Nanobody variants against a Victivallis Hpt domain

The target was an Hpt domain-containing protein from Victivallis, possibly one domain of it: MKEMIVAYIRDNMGLDEEFAGELIDDYRSTITEYIGKAHAAIEASDAAEMRRIGHTIKGFSANIGAEPVRVLGLKLQEAGEAGDVAAGSGLVEEIEGAISAL

The starting nanobody, numbered sequentially like the target: QVQLVETGGGLVQPGGSLRLSCAASGFTISENTMGWARQVPGKGLEWVSYIFISGLLYYQDSVKGRFTISRDNAKSTVYLQMNSLKPEDTAVYYCATGQLDDDVGGAIESWGQGTQVTVSS

Predicted starting complex, target first:
Amino acid sequence: MKEMIVAYIRDNMGLDEEFAGELIDDYRSTITEYIGKAHAAIEASDAAEMRRIGHTIKGFSANIGAEPVRVLGLKLQEAGEAGDVAAGSGLVEEIEGAISAL
Amino acid sequence: QVQLVETGGGLVQPGGSLRLSCAASGFTISENTMGWARQVPGKGLEWVSYIFISGLLYYQDSVKGRFTISRDNAKSTVYLQMNSLKPEDTAVYYCATGQLDDDVGGAIESWGQGTQVTVSS
Repeated sequence: MKEMIVAYIRDNMGLDEEFAGELIDDYRSTITEYIGKAHAAIEASDAAEMRRIGHTIKGFSANIGAEPVRVLGLKLQEAGEAGDVAAGSGLVEEIEGAISAL
Repeated sequence: QVQLVETGGGLVQPGGSLRLSCAASGFTISENTMGWARQVPGKGLEWVSYIFISGLLYYQDSVKGRFTISRDNAKSTVYLQMNSLKPEDTAVYYCATGQLDDDVGGAIESWGQGTQVTVSS
């Protein structure tokens, strides 16, 4: 995944490889922060907040070409739209697993 | 209803300063990557600066040290402070966001009509 992201950042954002590393580190930290917010939203049964978090994870992942996480973020958004807070925990765990490999 | 409206362009002499503003509506700017692009005559469209969700900043080499991107989340506004302007900075400047709104993939970019910056004697 990391090599695909570096290529995407270079080719689609016009960023050099040195900054790509910095952006990937920033992305990992940001998604980790949003994972925490997702856990809080799920604990509070806040489906609307879970939807917003899913949308943010999807959007940032798309910007850098992190397709596996974009798909998971979209699923989290869709679960929030459906009011299915229970589905959110498993999706968040998959997102955690995906970004830990970066 | 995502809208981005750029203002603050104009004619300035070399060495001058301008501050561009991008008023955003229909979304939360702090939850999205925001950027400035410019259409330089003869060079096409190029990215100038990004501000990422965390506040991480990017500047293309030609503007580093002269341009500063910032945001005011309470006012839903992104700024580009442009100092030490050069004739090469002459362009139409666009504010943009890379938010995706569907499951097909790809970025949906929302940007306004742009604001003209002209640096000339």

All structures were computed, and each change in binding reflects how a prediction model scored the interface, not a measurement.

The first mutant carried the nanobody swaps I53P/L56R/A107P. I53 had rested on target F60, L56 lay against target F19, E22, L23 and D26, and A107 had no stable partner. The score was essentially unchanged, so the starting design remained the incumbent. R56 traded the L23 contact for salt bridges to E22 and D26, and P107 reached target Y8 and N12, but binder F52 left F60, perhaps offsetting these additions.

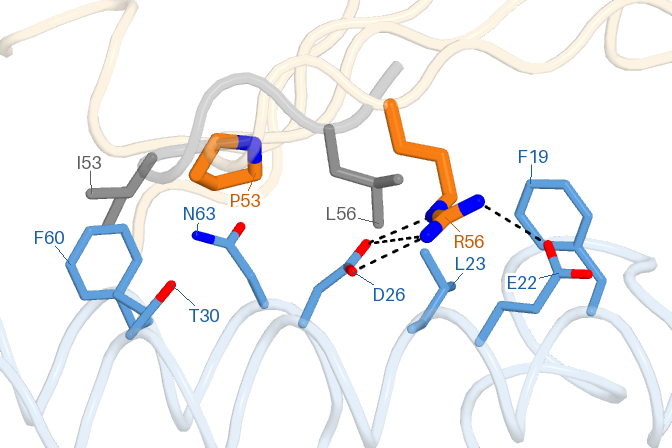
L56R and I53P near target E22, D26 and F60, with old side chains gray, new ones orange and target residues blue. Dashes in these pictures mark polar contacts in a single prediction; a bond that most other predictions lack is treated as absent in the text.

Next came Y50Q/S54K/Q99L. Y50 had hydrogen-bonded to the target's M13 backbone while covering M13 and L15, S54 bonded to target D26, and Q99 grazed target H55. A large predicted loss followed. No reliable pose emerged, possibly because two polar anchors were changed together.

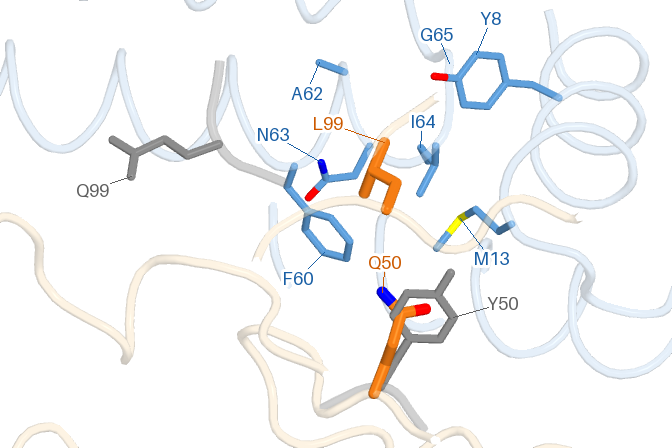
Q99L and Y50Q overlaid on the earlier pose, near target M13, A62 and N63.

S54A/L57R/D101E removed the hydroxyl that bonded to target D26 and changed two residues that only brushed target F19 and K58. It was inferior by the score. E101 gained hydrogen bonds to target H55 and K58, but these apparently could not repay the lost D26 bond and the broken salt bridge from binder E31 to target R52.

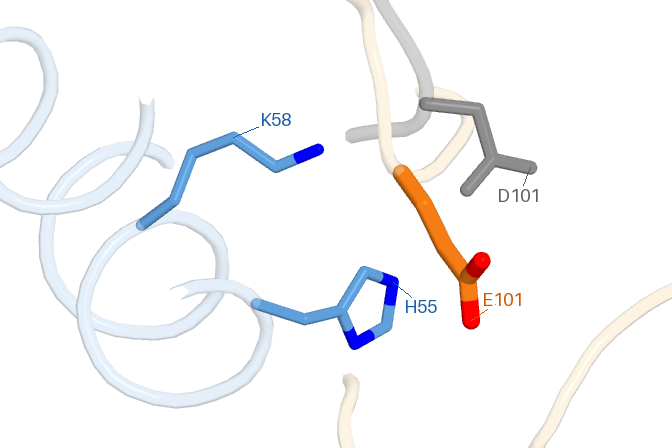
D101E beside target H55 and K58.

Y50G/F52I/Y58H replaced three CDR2 aromatics that together covered target M13, L15, F19, L23 and F60. The predicted loss was severe. The model could not place the binder with confidence, plausibly because smaller side chains left this hydrophobic patch unfilled.

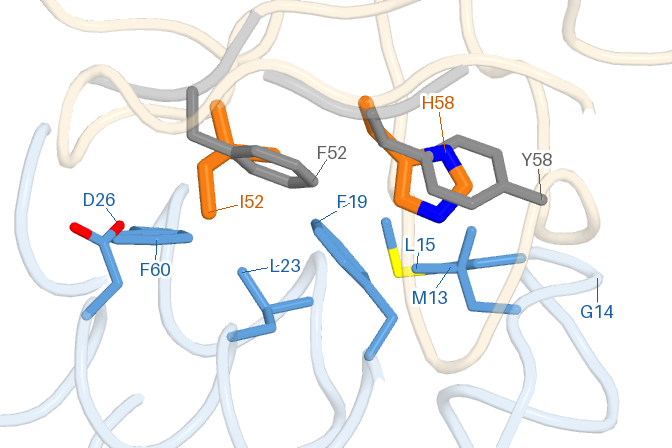
F52I and Y58H overlaid on the earlier pose, near target L15, F19 and L23.

In Y50G/S54D/D103P, the first two positions had bonded to target M13 and D26, while D103 had no lasting contact. This mutant was far inferior by the score and had no dependable pose. Removing the tyrosine ring and setting an acid beside D26 were both likely liabilities.

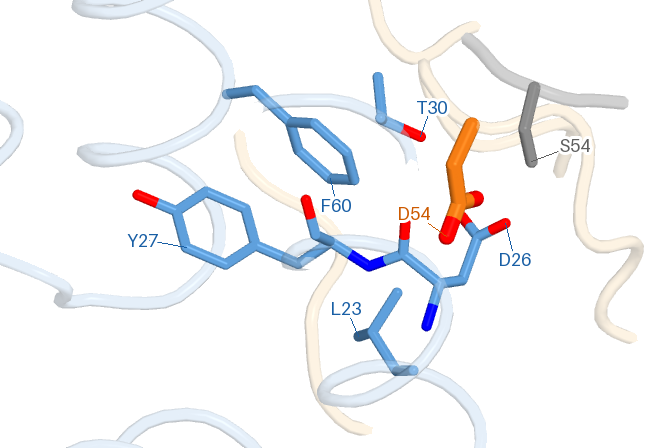
S54D overlaid on the earlier pose, near target L23 and D26.

Y58V/D101E changed the ring lying on target L15 and F19 and the aspartate near target K58. The result was a predicted loss. V58 kept both partners and E101 held none, but binder Y50 lost its M13 hydrogen bond and L15 contact, and F52 left F19. A large residue at 58 may support its aromatic neighbours.

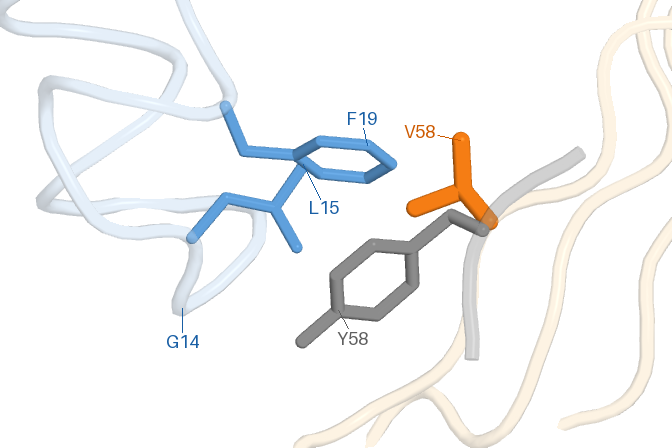
Y58V against target L15 and F19.

L56R/G98F altered the leucine beside target E22 and D26 and a glycine whose backbone bonded to target N63. It brought a predicted gain and became the incumbent. The pose shifted: F98 settled on target M13, R56 paired with both acids, and binder T33 added a backbone bond to N63, although the E31 salt bridge disappeared. New hydrophobic burial by F98 was a plausible cause, but neither swap was tested alone.

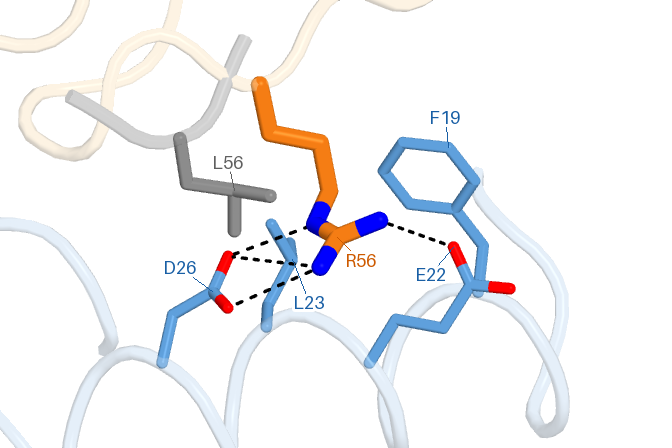
L56R among target F19, E22, L23 and D26.

I53P/Y58W/A107P followed, at positions touching target F60 and N63, L15 and F19, and, faintly, Y8. Superior by the score, it was carried forward. P53 kept F60, which binder E31 now also touched, P107 leaned on Y8, and W58 covered the tyrosine's old partners. Both prolines had appeared in the neutral first mutant, hinting that the broader tryptophan ring helped.

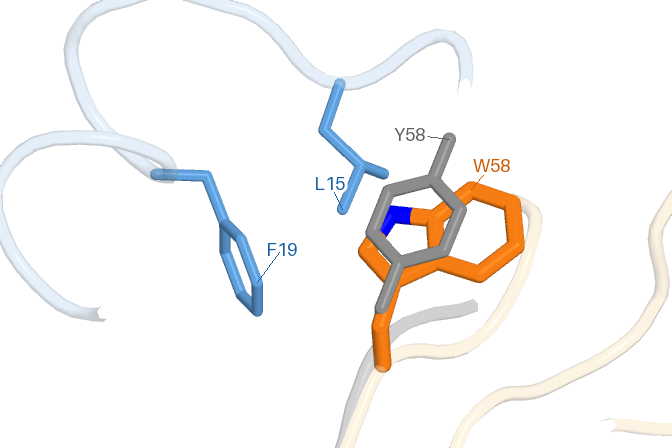
Y58W against target L15 and F19.

T33F/Y50H/D102Y changed the threonine bonded twice to target N63, the tyrosine on target M13 and L15, and an aspartate skimming target K58 and L74. The model predicted a heavy loss and gave no trustworthy pose. Phenylalanine cannot make threonine's side-chain bond, and histidine probably could not match tyrosine's reach.

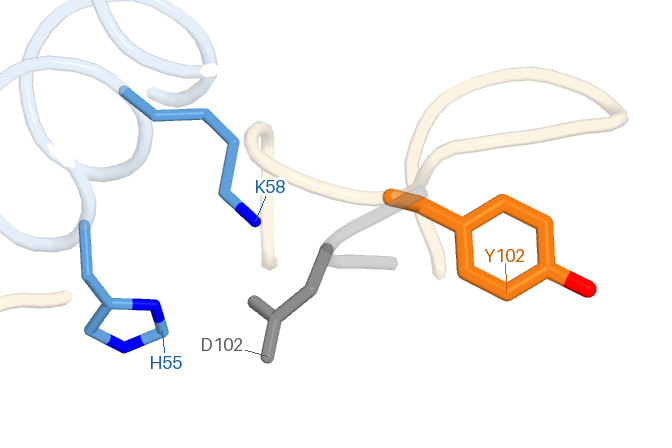
D102Y overlaid on the earlier pose, near target H55 and K58.

S30Q/L100D/E109Q involved nearly idle positions: S30 grazed target F60, and the others had no consistent partner. A predicted gain made this the new incumbent. D100 lay against target A62 and formed salt bridges with K58 and R70, while the backbones of binder F98 and G105 bonded to target N63 and R70. The glutamines made little contact, so charge pairing by D100 seemed the likeliest explanation.

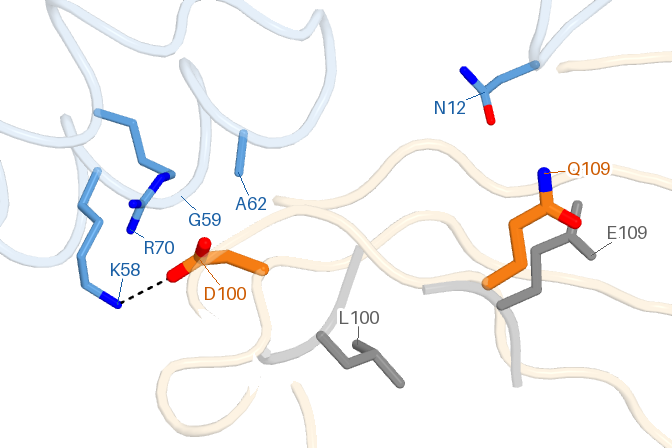
L100D and E109Q with target N12, K58, A62 and R70.

F52A/S54D/G105I targeted the ring on target M13, F19 and L23, the serine bonded to D26, and the glycine bonded to R70. It proved far inferior by the score, with no credible pose. A hydrophobic cavity, repulsion from D26 or a strained loop could each have contributed.

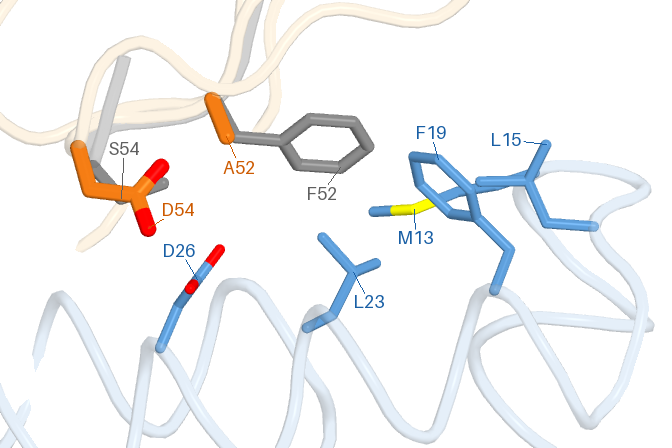
F52A and S54D overlaid on the earlier pose, near target M13, F19 and D26.

Y50W/W58M/D102E swapped two aromatics covering target M13, L15 and F19, plus an aspartate by now paired with target K58. The predicted loss was large. E102 preserved the salt bridge, but W50 lacked the bond to the M13 backbone and M58 no longer reached L15. Bulk at 50 apparently could not substitute for the tyrosine hydroxyl.

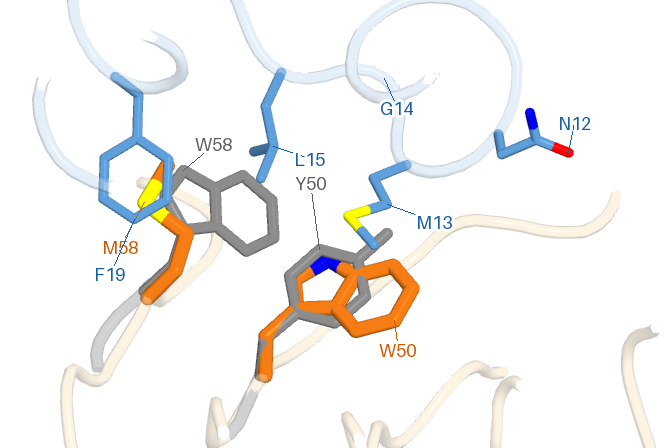
Y50W and W58M near target M13, L15 and F19.

In F98R/D100T, the phenylalanine had contacted target N12, M13 and N63, and the aspartate had bridged target K58 and R70. The mutant scored as inferior. R98 made hydrogen bonds to N12 but dropped the N63 bond, T100 kept only A62, and binder G105 released R70. The missing charge pairs probably outweighed the new bonds.

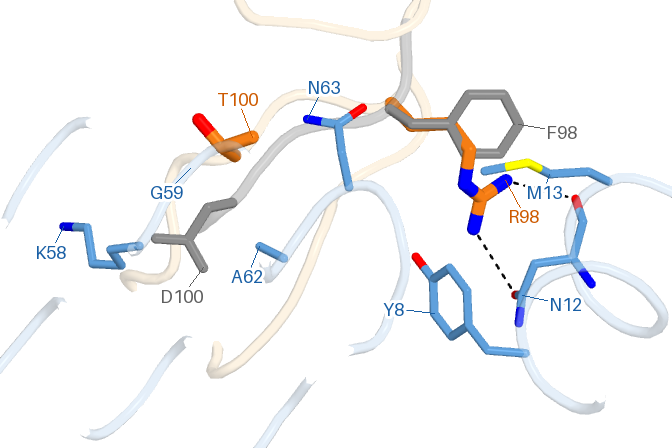
F98R and D100T with target N12, M13, K58 and A62.

D100H/P107I changed that same aspartate and the proline on target Y8. It gave a predicted loss. I107 retained Y8, H100 hydrogen-bonded to target R70, and binder D102 picked up a salt bridge there. These seemed poor substitutes for D100's two bridges and the G105 bond, which also vanished.

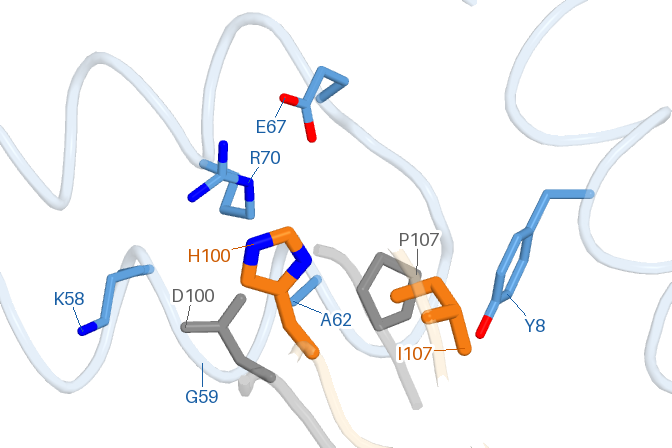
D100H and P107I with target Y8, K58, A62 and R70.

F52I/D100H/G105T altered the ring on target M13, F19 and L23 and two residues holding target R70. A steep predicted loss resulted, and the pose was uncertain. Since the previous H100 mutant had fallen less, I52 or T105 probably added damage.

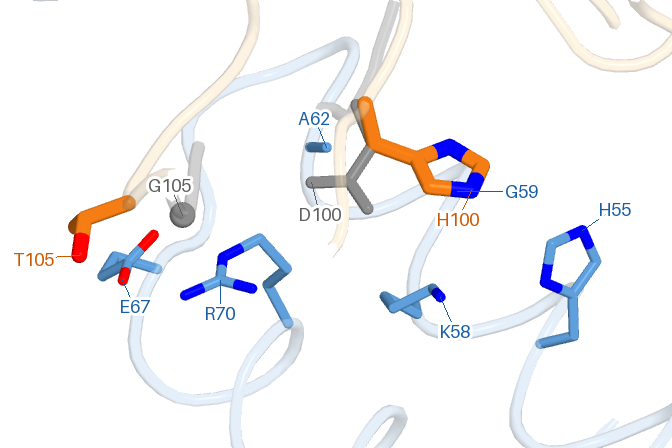
D100H and G105T near target K58, A62 and R70.

N32H/P107W replaced an asparagine bonded to target N63 and the proline on target Y8. By the score it was inferior. W107 still met Y8, but H32 hardly reached N63, and binder F98 and G105 lost their backbone bonds, suggesting a disturbed CDR3.

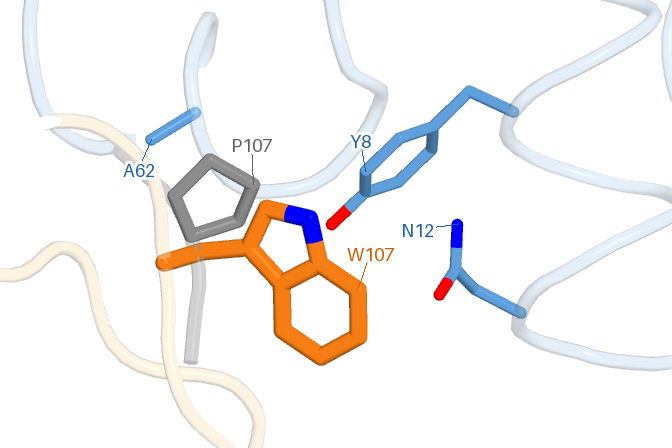
P107W near target Y8, N12 and A62.

R56L/D102E/P107A changed residues paired with target E22 and D26, paired with K58, and resting on Y8. The prediction stayed about level, and the incumbent stood. L56 exchanged its salt bridges for contact with target L23, E102 kept K58, and A107 touched target A62. Binder N32 lost its N63 bond, yet these swaps together appeared tolerable.

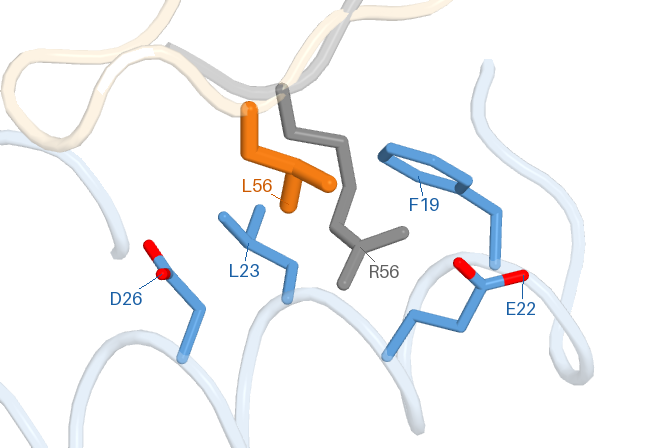
R56L among target F19, E22, L23 and D26.

D100N/G106Y neutralised the aspartate bridging target K58 and R70 and enlarged a glycine that just brushed R70. The outcome was a predicted loss. Y106 found no stable partner and N100 kept only target A62. Asparagine nearly matches aspartate in shape, so the charge probably mattered.

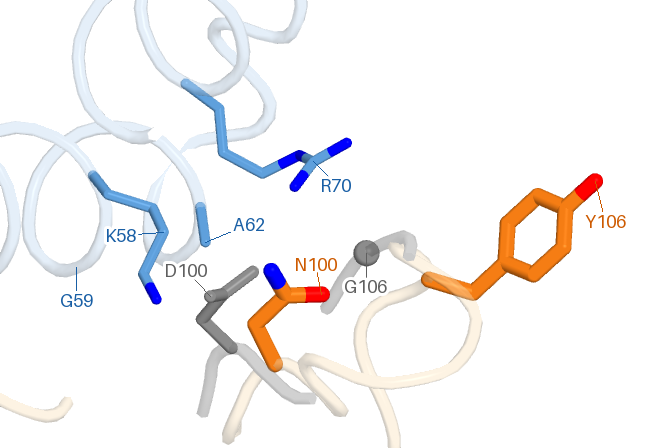
D100N and G106Y near target K58, A62 and R70.

The best design, far superior to the start by the score and with a confidently predicted interface, combined S30Q/I53P/L56R/Y58W/G98F/L100D/A107P/E109Q: QVQLVETGGGLVQPGGSLRLSCAASGFTIQENTMGWARQVPGKGLEWVSYIFPSGRLWYQDSVKGRFTISRDNAKSTVYLQMNSLKPEDTAVYYCATFQDDDDVGGPIQSWGQGTQVTVSS

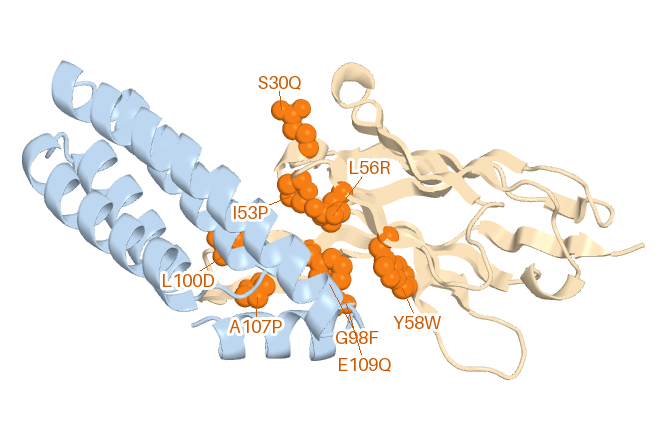
The final complex, with the target pale blue, the binder pale orange and changed side chains as orange spheres.

The predictions favored aromatic cover for the target's M13, L15, F19 and L23, supplied by binder Y50, F52, W58 and F98, with the Y50 hydroxyl available to the M13 backbone. Every mutant altering Y50 or F52 suffered a large predicted loss, though always alongside other swaps. They also favored small polar side chains at binder 54 for target D26 and at 32 and 33 for target N63, and an acid at 100 between target K58 and R70, supported by either acid at 102.

There was more latitude at binder 56, which took leucine or arginine, at 53, which took isoleucine or proline against target F60, and at 107, which took alanine or proline. The predictions argued against shrinking the aromatics, placing a charge at 54, neutralising 100, or adding bulk at 33 and 105 through 107.